# Side-chain replacements in a nanobody directed at a NifU-like protein

Target, a NifU-like protein from Chloroflexota (possibly a single domain of it): MGDLYREQMLEHYHEPQNYGVLADAEVDVHLDNPTCGDTIHLTAQLDTEGRIAKVMFEGHGCVISMASASMLTEAVLGKTPQEVAALELHDIEDMMGGLRLSMGRVKCALLSVNALKKGLKERGRL

Starting nanobody (VHH): DVQLVESGGGSVQAGGSLRLSCAASGKTASLNFMGWFRQAPGKEREGVAAGRVYSGRTYYADSVKGRFTVSLDNAENTVYLQMNSLKPEDTALYYCAATSKIGYFPGRPEKYDYWGQGTQVTVSS

Structure prediction before any mutation:
């Protein structure tokens, strides 16, 4: 079970989904994790119903940070800001295949979702 | 809620093919995963194949890779399982399942919110 999740995580790290920047995106946010030096630039567009229609990211970081960003950007398509705001650490661990994260890696795993929440708050969507 | 209706089960000889269908209705816009589980007599329910609804990314149990293909038709809210090169050990009750959770759940039946009633697949040698 754990080895299968590691293989999927490495796939997302090496071939990330939704990598890039959306031009003229409504959500446009940068966030860094000063503990490990990881960075993310997350851009997103909502549709007329207020659901996430497009989301992309660029960044530098450890396998956990970049793979979770790739998985998150895929998983939140079609979700509302309220559904995103309800995401907690356990949901991110489940997204990564049930991986239990050490205290030192939690901030890495949450970088992408915290960036998305921050950007949605800045645009008045949360 | 979401309702799932399966079809396409039946009996075939080893080496044969079957195609299962599962039509979803109701609040389908919130779904993240749709896929297939199976349960043989005396065994636990196991994941077979799944697809992430919006991205189309697919996942397979090792025992079916290369033989089974899962696909989604968003216009029809339908997930399919094409089963080729069937073996007697593929004999089981096959269930369609769906979830609105964002987690990665292809083999974890406790994480799926919605289930069909099952369709029997029997592969004779």
């Amino acid at each position: 079970m754990g080895d299968l999740y590691r293989e999927q995580m490495l796939e997302h790290y090496h071939e990330p989904q939704n990598y890039g920047v959306l031009a003229d995106a409504e959500v446009d946010v940068h966030l860094d994790n000063p503990t490990c030096g990881d960075t993310i630039h997350l851009t997103a567009q909502l549709d007329t119903e207020g659901r996430i229609a497009k989301v992309m990211f660029e960044g530098h970081g450890c396998v956990i940070s970049m793979a979770s960003a790739s998985m998150l950007t895929e998983a939140v398509l079609g979700k509302t800001p309220q559904e995103v705001a309800a995401l907690e650490l356990h949901d991110i661990e489940d997204m990564m295949g049930g991986l239990r994260l050490s205290m030192g890696r939690v901030k890495c795993a949450l970088l992408s979702v915290n960036a998305l929440k921050k950007g949605l708050k800045e645009r008045g969507r949360l | 809620d979401v309702q799932l209706v399966e079809s396409g089960g039946g009996s075939v000889q080893a080496g044969g093919s079957l195609r299962l269908s599962c039509a979803a209705s109701g609040k389908t816009a919130s779904l993240n995963f749709m896929g297939w589980f199976r349960q043989a007599p005396g065994k636990e329910r196991e994941g077979v194949a799944a697809g992430r609804v919006y991205s189309g990314r697919t996942y397979y149990a090792d025992s079916v890779k290369g033989r089974f293909t899962v696909s989604l038709d968003n216009a029809e809210n339908t997930v399919y399982l094409q089963m080729n090169s069937l073996k007697p050990e593929d004999t089981a009750l096959y269930y369609c399942a769906a979830t609105s959770k964002i987690g990665y759940f292809p083999g974890r039946p406790e994480k799926y919110d919605y289930w069909g009633q099952g369709t029997q697949v029997t592969v004779s040698s």

The site on the target comprises helical residues Q8, E11, E74, A75, E83, D91, I92, D94 and M95, strand residue R51, and loop residues L77, G78, K79, L87, G97 and G98. All structures and binding effects described here are model predictions, and experiments might show otherwise.

Each design is made from the reference, meaning the best design so far, which is initially the starting nanobody. Replacements are always in the binder, mostly in its binding loops, CDR1 to CDR3. Numbering runs sequentially along each chain and follows no antibody scheme.

## 1. Positions 52 and 103

The design combines R to Y at position 52 (CDR2) with G to R at position 103 (CDR3). The starting nanobody cannot be placed reliably on the target, so neither original residue has assignable contacts. Where these replacements are made, predicted affinity slips. Placement remains uncertain, and the effect of removing a charge from one loop cannot be separated from that of adding one to another.

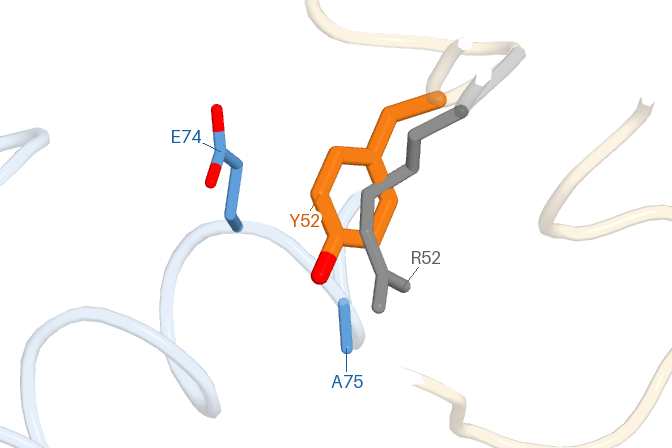
R to Y at position 52 with target E74 and A75; in close-ups the old side chain is gray, the new one orange and target residues blue. These views use one predicted model apiece and draw its polar contacts as dashes; the description keeps to bonds found in a majority of the models.

## 2. Position 104

Y to I at position 104 exchanges a CDR3 aromatic residue, whose partners are undefined, for a branched aliphatic one. On the matter of this replacement, modelled binding is essentially unaffected. No dependable binding geometry emerges, and the starting nanobody stays the reference.

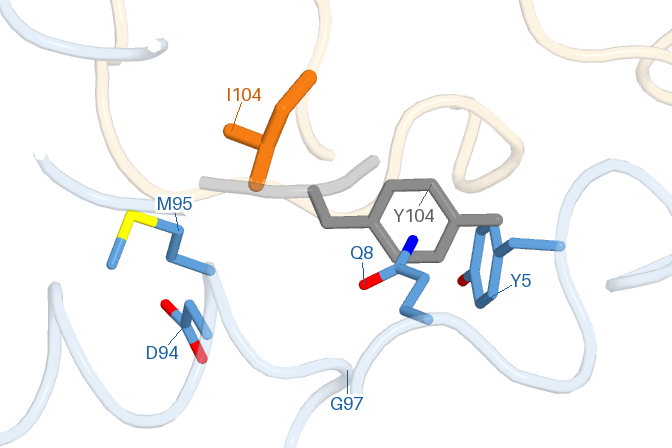
Y to I at position 104, with target Y5, Q8, D94, M95 and G97.

## 3. Position 54

Y to G at position 54 removes a CDR2 side chain with no established contacts. Looking at this replacement, the computed verdict is unfavorable. Glycine offers less surface and may loosen the loop, although the complex is too uncertain to support either explanation.

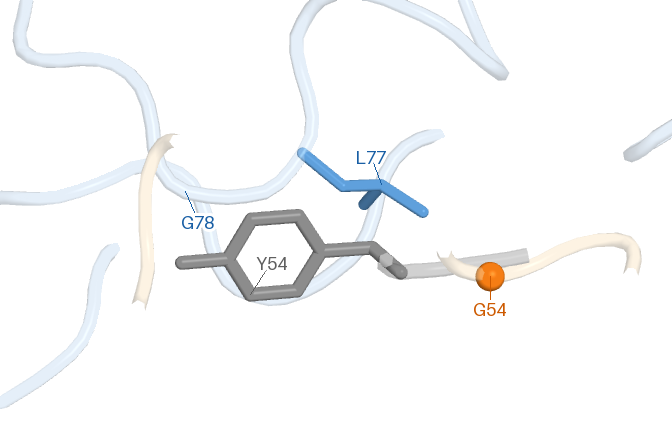
Y to G at position 54, with target L77 and G78.

## 4. Position 102

I to E at position 102 puts a carboxylate in place of a CDR3 hydrocarbon whose surroundings are unresolved. With this replacement, the binder's expected affinity falls. Its pose is still unclear, but a negative charge could be costly to bury or to bring near this acid-rich site.

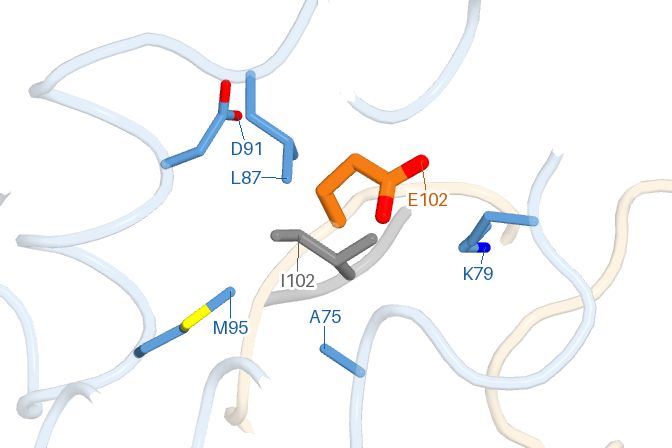
I to E at position 102, with target A75, K79, L87, D91 and M95.

## 5. Positions 30 and 55

S to W at position 30 (CDR1) accompanies S to D at position 55 (CDR2). Neither serine has a known partner at this stage. As for this pair, predicted binding suffers. The added bulk or the added charge could be responsible, and there is no trustworthy structure to distinguish them.

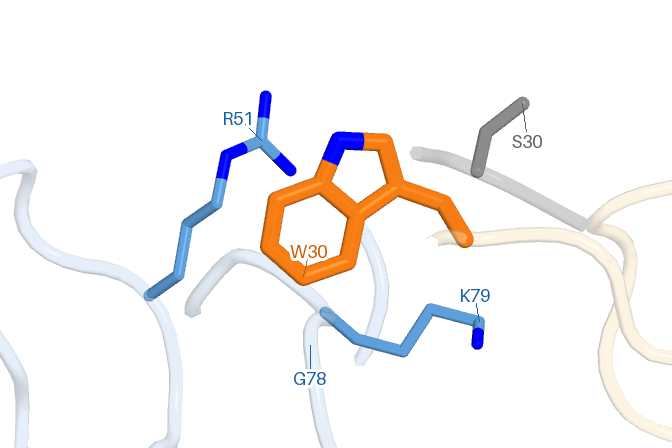
S to W at position 30, with target R51, G78 and K79.

## 6. Positions 55 and 57

S to N at position 55 and R to H at position 57 alter CDR2 residues whose contacts are undetermined. For these replacements, the modelled verdict is unfavorable. Histidine is shorter than arginine and mostly neutral, which might weaken attraction to the acidic site, but the pose is unsettled and neither change is tested alone.

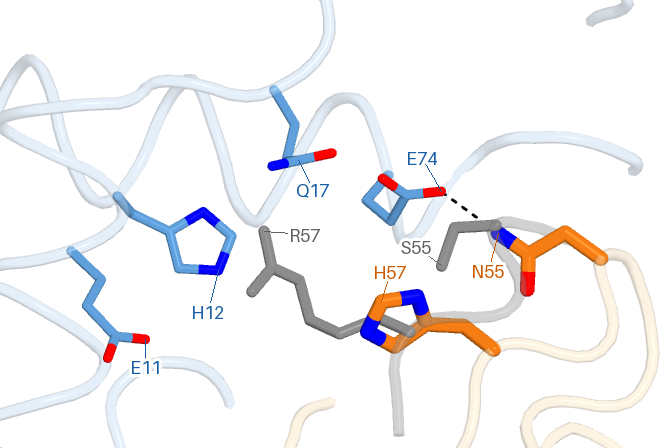
R to H at position 57 and S to N at position 55, with target E11, H12, Q17 and E74.

## 7. Positions 52 and 102

R to H at position 52 and I to V at position 102 shorten side chains in CDR2 and CDR3, again without defined partners. Where both are made, computed affinity slips. No reliable contacts are available to explain the decline, and the starting nanobody remains the reference.

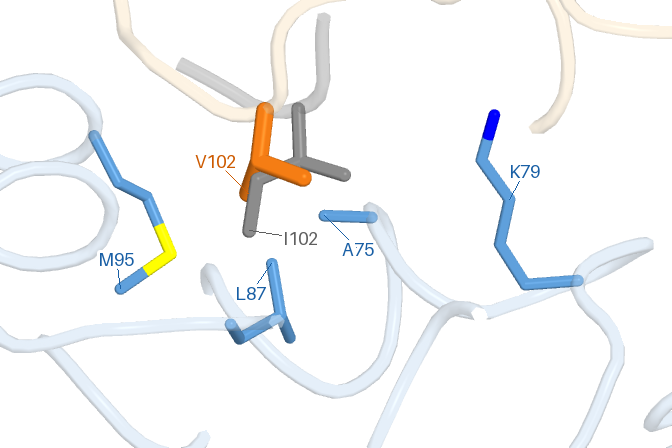
I to V at position 102, with target A75, K79, L87 and M95.

## 8. Position 107

G to D at position 107 gives an acidic side chain to a CDR3 position with no assignable contacts. On the matter of this replacement, predicted binding improves greatly, and the design becomes the reference.

The nanobody now takes a defined position on the target, yet D107 itself makes no persistent contact with it. The benefit is therefore probably indirect. Aspartate permits fewer backbone conformations than glycine and may hold CDR3 in a shape that suits the site.

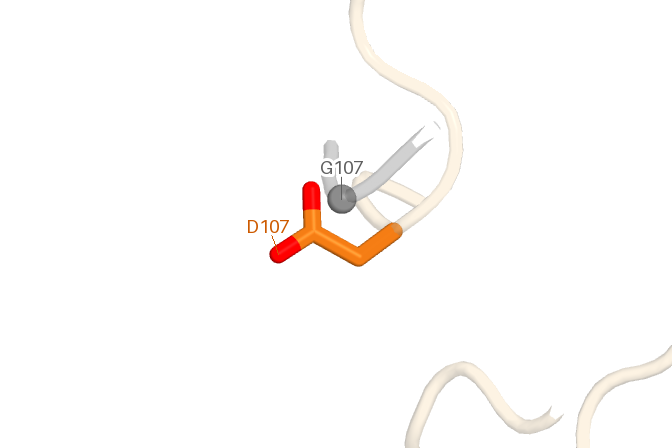
G to D at position 107, with no target residue near enough to be drawn.

## 9. Positions 30 and 102

The design pairs S to N at position 30 with I to R at position 102. In the reference, S30 hydrogen-bonds to target R51 and E83 and, through its backbone, to K79. Binder I102 rests against target A75, L87, D91 and M95.

Looking at this pair, the computed verdict is strongly unfavorable. The defined pose is lost. Forcing a charged arginine onto a largely nonpolar patch is a plausible cause, although disturbing the serine's hydrogen bonds could also contribute.

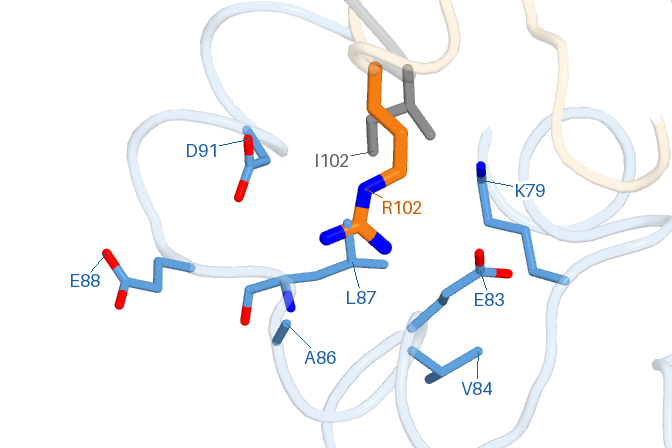
I to R at position 102, laid onto the earlier design's pose, with target residues including K79, E83, L87 and D91.

## 10. Position 54

Y to R at position 54 replaces a ring that lies against target loop residues L77 and G78. Where this replacement is made, predicted affinity climbs, and R54 is carried forward with D107.

R54 still leans on target L77 and adds a hydrogen bond to its backbone. Arginine's aliphatic stem and hydrogen-donating tip allow it to do both, which may explain the gain. This comes despite binder S55 losing contact with target E74, and binder Y104 losing both its contact with target Q8 and its backbone hydrogen bond with D94.

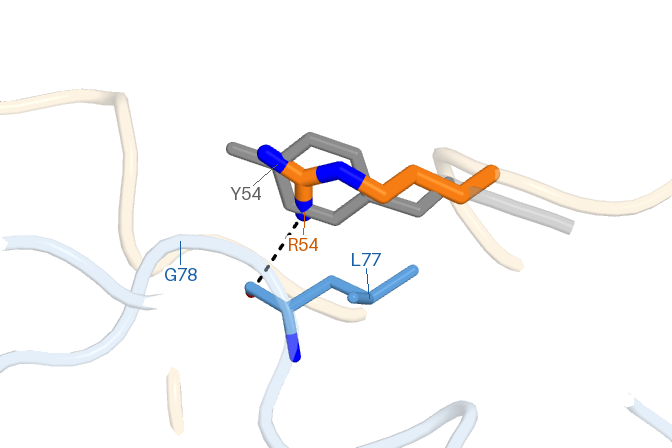
Y to R at position 54, with target L77 and G78.

## 11. Positions 30 and 32

S to Q at position 30 and N to W at position 32 enlarge two CDR1 residues. S30 hydrogen-bonds to target K79 and E83, and N32 to the backbone of target A75. As for these replacements, modelled binding suffers severely. The nanobody can no longer be placed with confidence. Larger side chains may crowd a closely fitted polar region, but this design cannot apportion the loss between them.

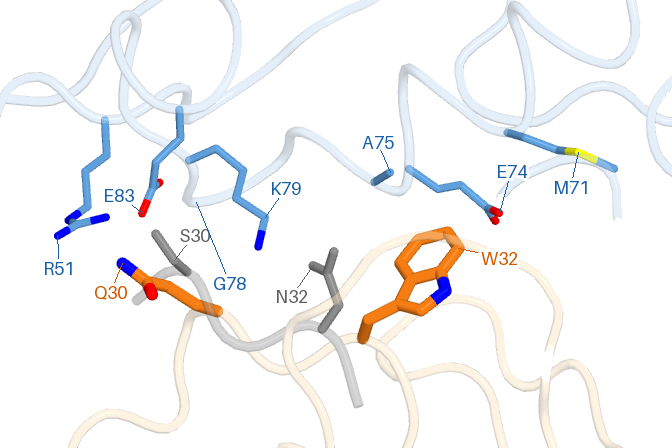
S to Q at position 30 and N to W at position 32, with target residues including R51, A75, K79 and E83.

## 12. Position 105

F to L at position 105 removes a CDR3 ring that covers target D94, G97 and G98. For this replacement, the predicted verdict is unfavorable. L105 touches target Y5 instead, suggesting that in this background the smaller side chain does not hold its place on the glycine-containing loop.

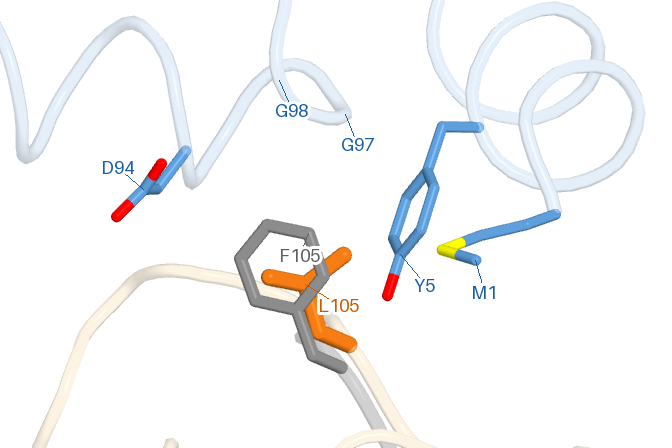
F to L at position 105, with target M1, Y5, D94, G97 and G98.

## 13. Position 52

R to T at position 52 replaces an arginine that forms a salt bridge with target E74. Where this replacement is made, expected affinity drops. T52 finds no lasting partner, and binder F105 loses target G97, although binder N32 gains a hydrogen bond to target K79. The missing salt bridge is the likely cost, consistent with the declines in designs 1 and 7, which removed R52 alongside other changes.

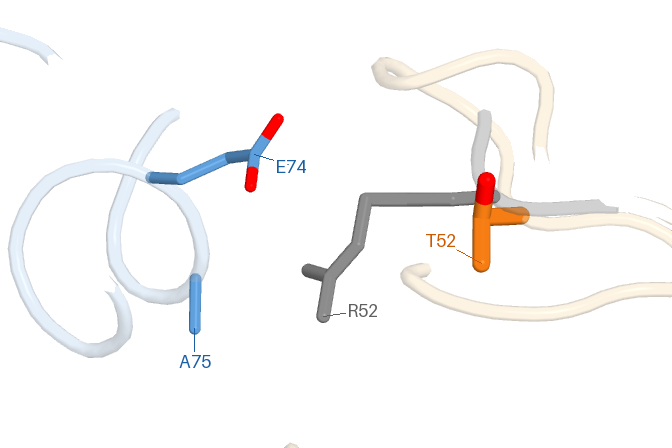
R to T at position 52, with target E74 and A75.

## 14. Position 30

S to Q at position 30 now appears alone, at the serine that hydrogen-bonds to target E83 and, by its backbone, to K79. On the matter of this replacement, computed binding suffers greatly.

Q30 keeps both bonds and also presses against target E83. Elsewhere, binder S55 gains contact with target E74, and binder R57 with target H12 and Q17. In CDR3, however, F105 leaves target G97 and K111 loses its salt bridge with target D94. The longer side chain may tilt the nanobody toward CDR2 at the expense of CDR3, so preserving local hydrogen bonds need not preserve the interface.

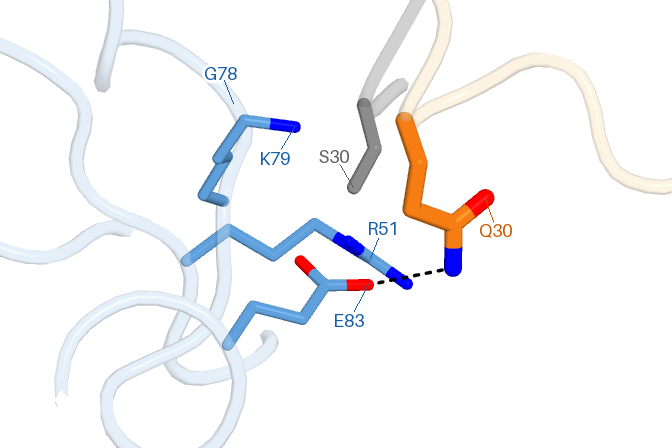
S to Q at position 30, with target R51, G78, K79 and E83.

## 15. Positions 33 and 105

F to W at position 33 (CDR1) is combined with F to L at position 105. F33 has no stable contact with the target, while F105 lies on target D94, G97 and G98. Looking at this combination, the predicted verdict is favorable, and both replacements join R54 and D107 in the reference.

W33 likewise has no regular target partner, but L105 now sits against target D94 and G97. Binder N32 gains a hydrogen bond to target K79, and binder Y104 recovers its contact with target Q8 and its backbone bond with D94. Since this design differs from design 12 only at position 33, tryptophan makes the difference when leucine is present, perhaps by supporting the loops from within. Its effect without L105 is untested.

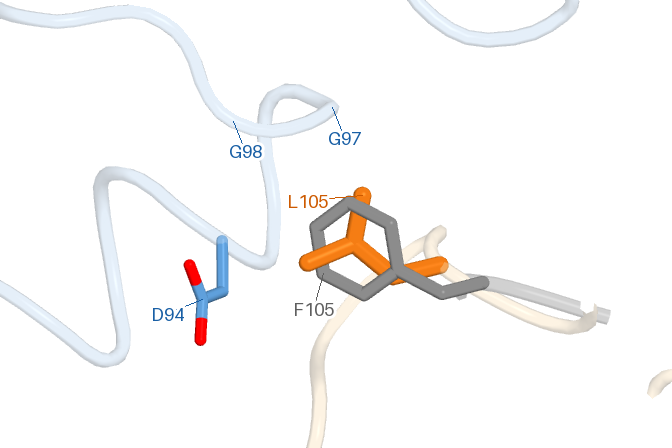
F to L at position 105, with target D94, G97 and G98.

## 16. Position 103

G to K at position 103 adds a long, positive side chain where glycine only grazes target D94 and M95. With this replacement, modelled affinity falls sharply.

K103 touches the same residues just as lightly and forms no salt bridge. Binder S30 gains a hydrogen bond to target R51 and binder R57 a salt bridge with target E74, while packing is lost between S30 and target K79 and between L105 and target D94. These shifts do not clearly explain so large a decline; the loop may need glycine's small size or backbone freedom.

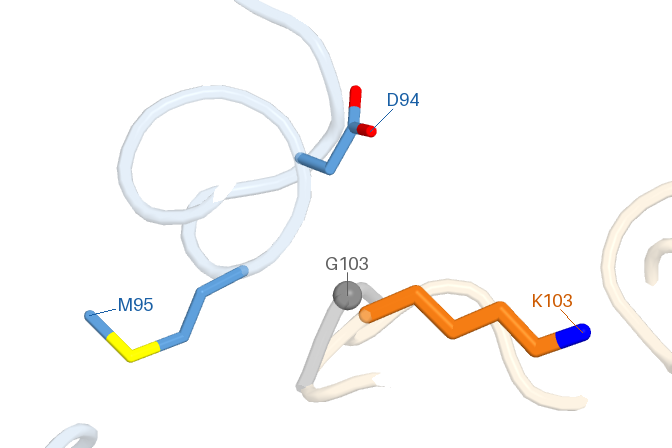
G to K at position 103, with target D94 and M95.

## 17. Positions 102 and 105

I to L at position 102 accompanies L to F at position 105. I102 occupies the patch formed by target A75, L87, D91 and M95, and L105 contacts target D94 and G97. As for this pair, predicted binding suffers heavily. No reliable pose remains. Leucine's different branching may fit the patch poorly, or the restored phenylalanine may be incompatible with binder W33; the design does not separate these possibilities.

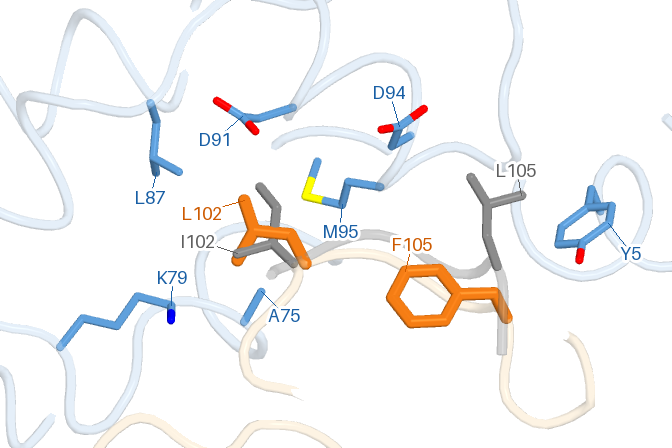
I to L at position 102 and L to F at position 105, with target residues including A75, L87, D91, D94 and M95.

## 18. Position 29

A to Q at position 29 lengthens a CDR1 residue that touches target R51. Looking at this replacement, the computed verdict is neutral, and the reference keeps alanine. Q29 contacts the same arginine without adding a hydrogen bond, while binder Y104 loses contact with target Q8. The position appears to accommodate glutamine without benefiting from it.

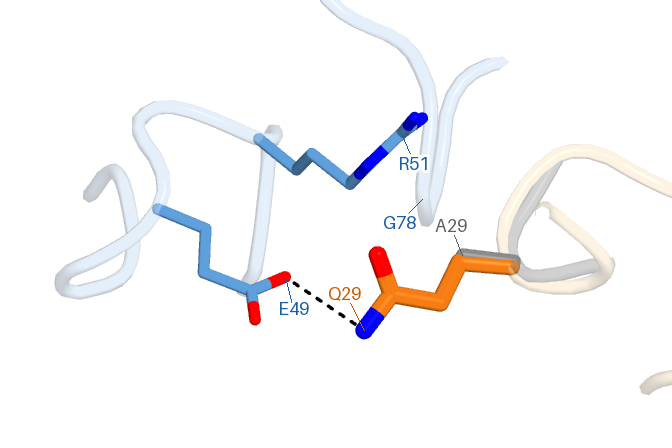
A to Q at position 29, with target E49, R51 and G78.

## The resulting nanobody and the target's preferences

Design 15 is the best overall, with a confidently modelled interface and far better predicted binding than the starting nanobody. It carries F to W at position 33, Y to R at position 54, F to L at position 105 and G to D at position 107.

Its sequence: DVQLVESGGGSVQAGGSLRLSCAASGKTASLNWMGWFRQAPGKEREGVAAGRVRSGRTYYADSVKGRFTVSLDNAENTVYLQMNSLKPEDTALYYCAATSKIGYLPDRPEKYDYWGQGTQVTVSS

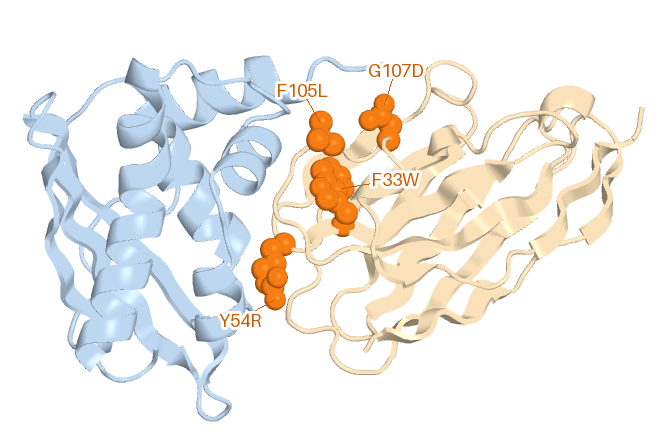
The whole final complex, with the target pale blue, the binder pale orange and side chains that differ from the start shown as orange spheres.

The predictions favor a CDR3 that lays hydrophobic side chains on the target: I102 on the patch around target A75, L87 and M95, Y104 against target Q8 and M95, and L105 against target D94 and G97. Leucine at 105 is favored only in the company of W33. Both W33 and D107 seem to act through loop shape, as neither has a steady target contact.

Around this center, the favored design meets target acids with positive side chains, pairing binder R52 with target E74, R57 with E11 and K111 with D94. Arginine also suits position 54, where it reaches the backbone of target L77. In CDR1, the compact polar residues S30 and N32 hydrogen-bond to target K79, and N32 also to the backbone of target A75.

The predictions argue most directly against glutamine at 30 and lysine at 103, and also against threonine at 52 and glycine at 54. Every design that replaces I102 fares worse, although only glutamate is tested alone, so keeping isoleucine is the best-supported choice there.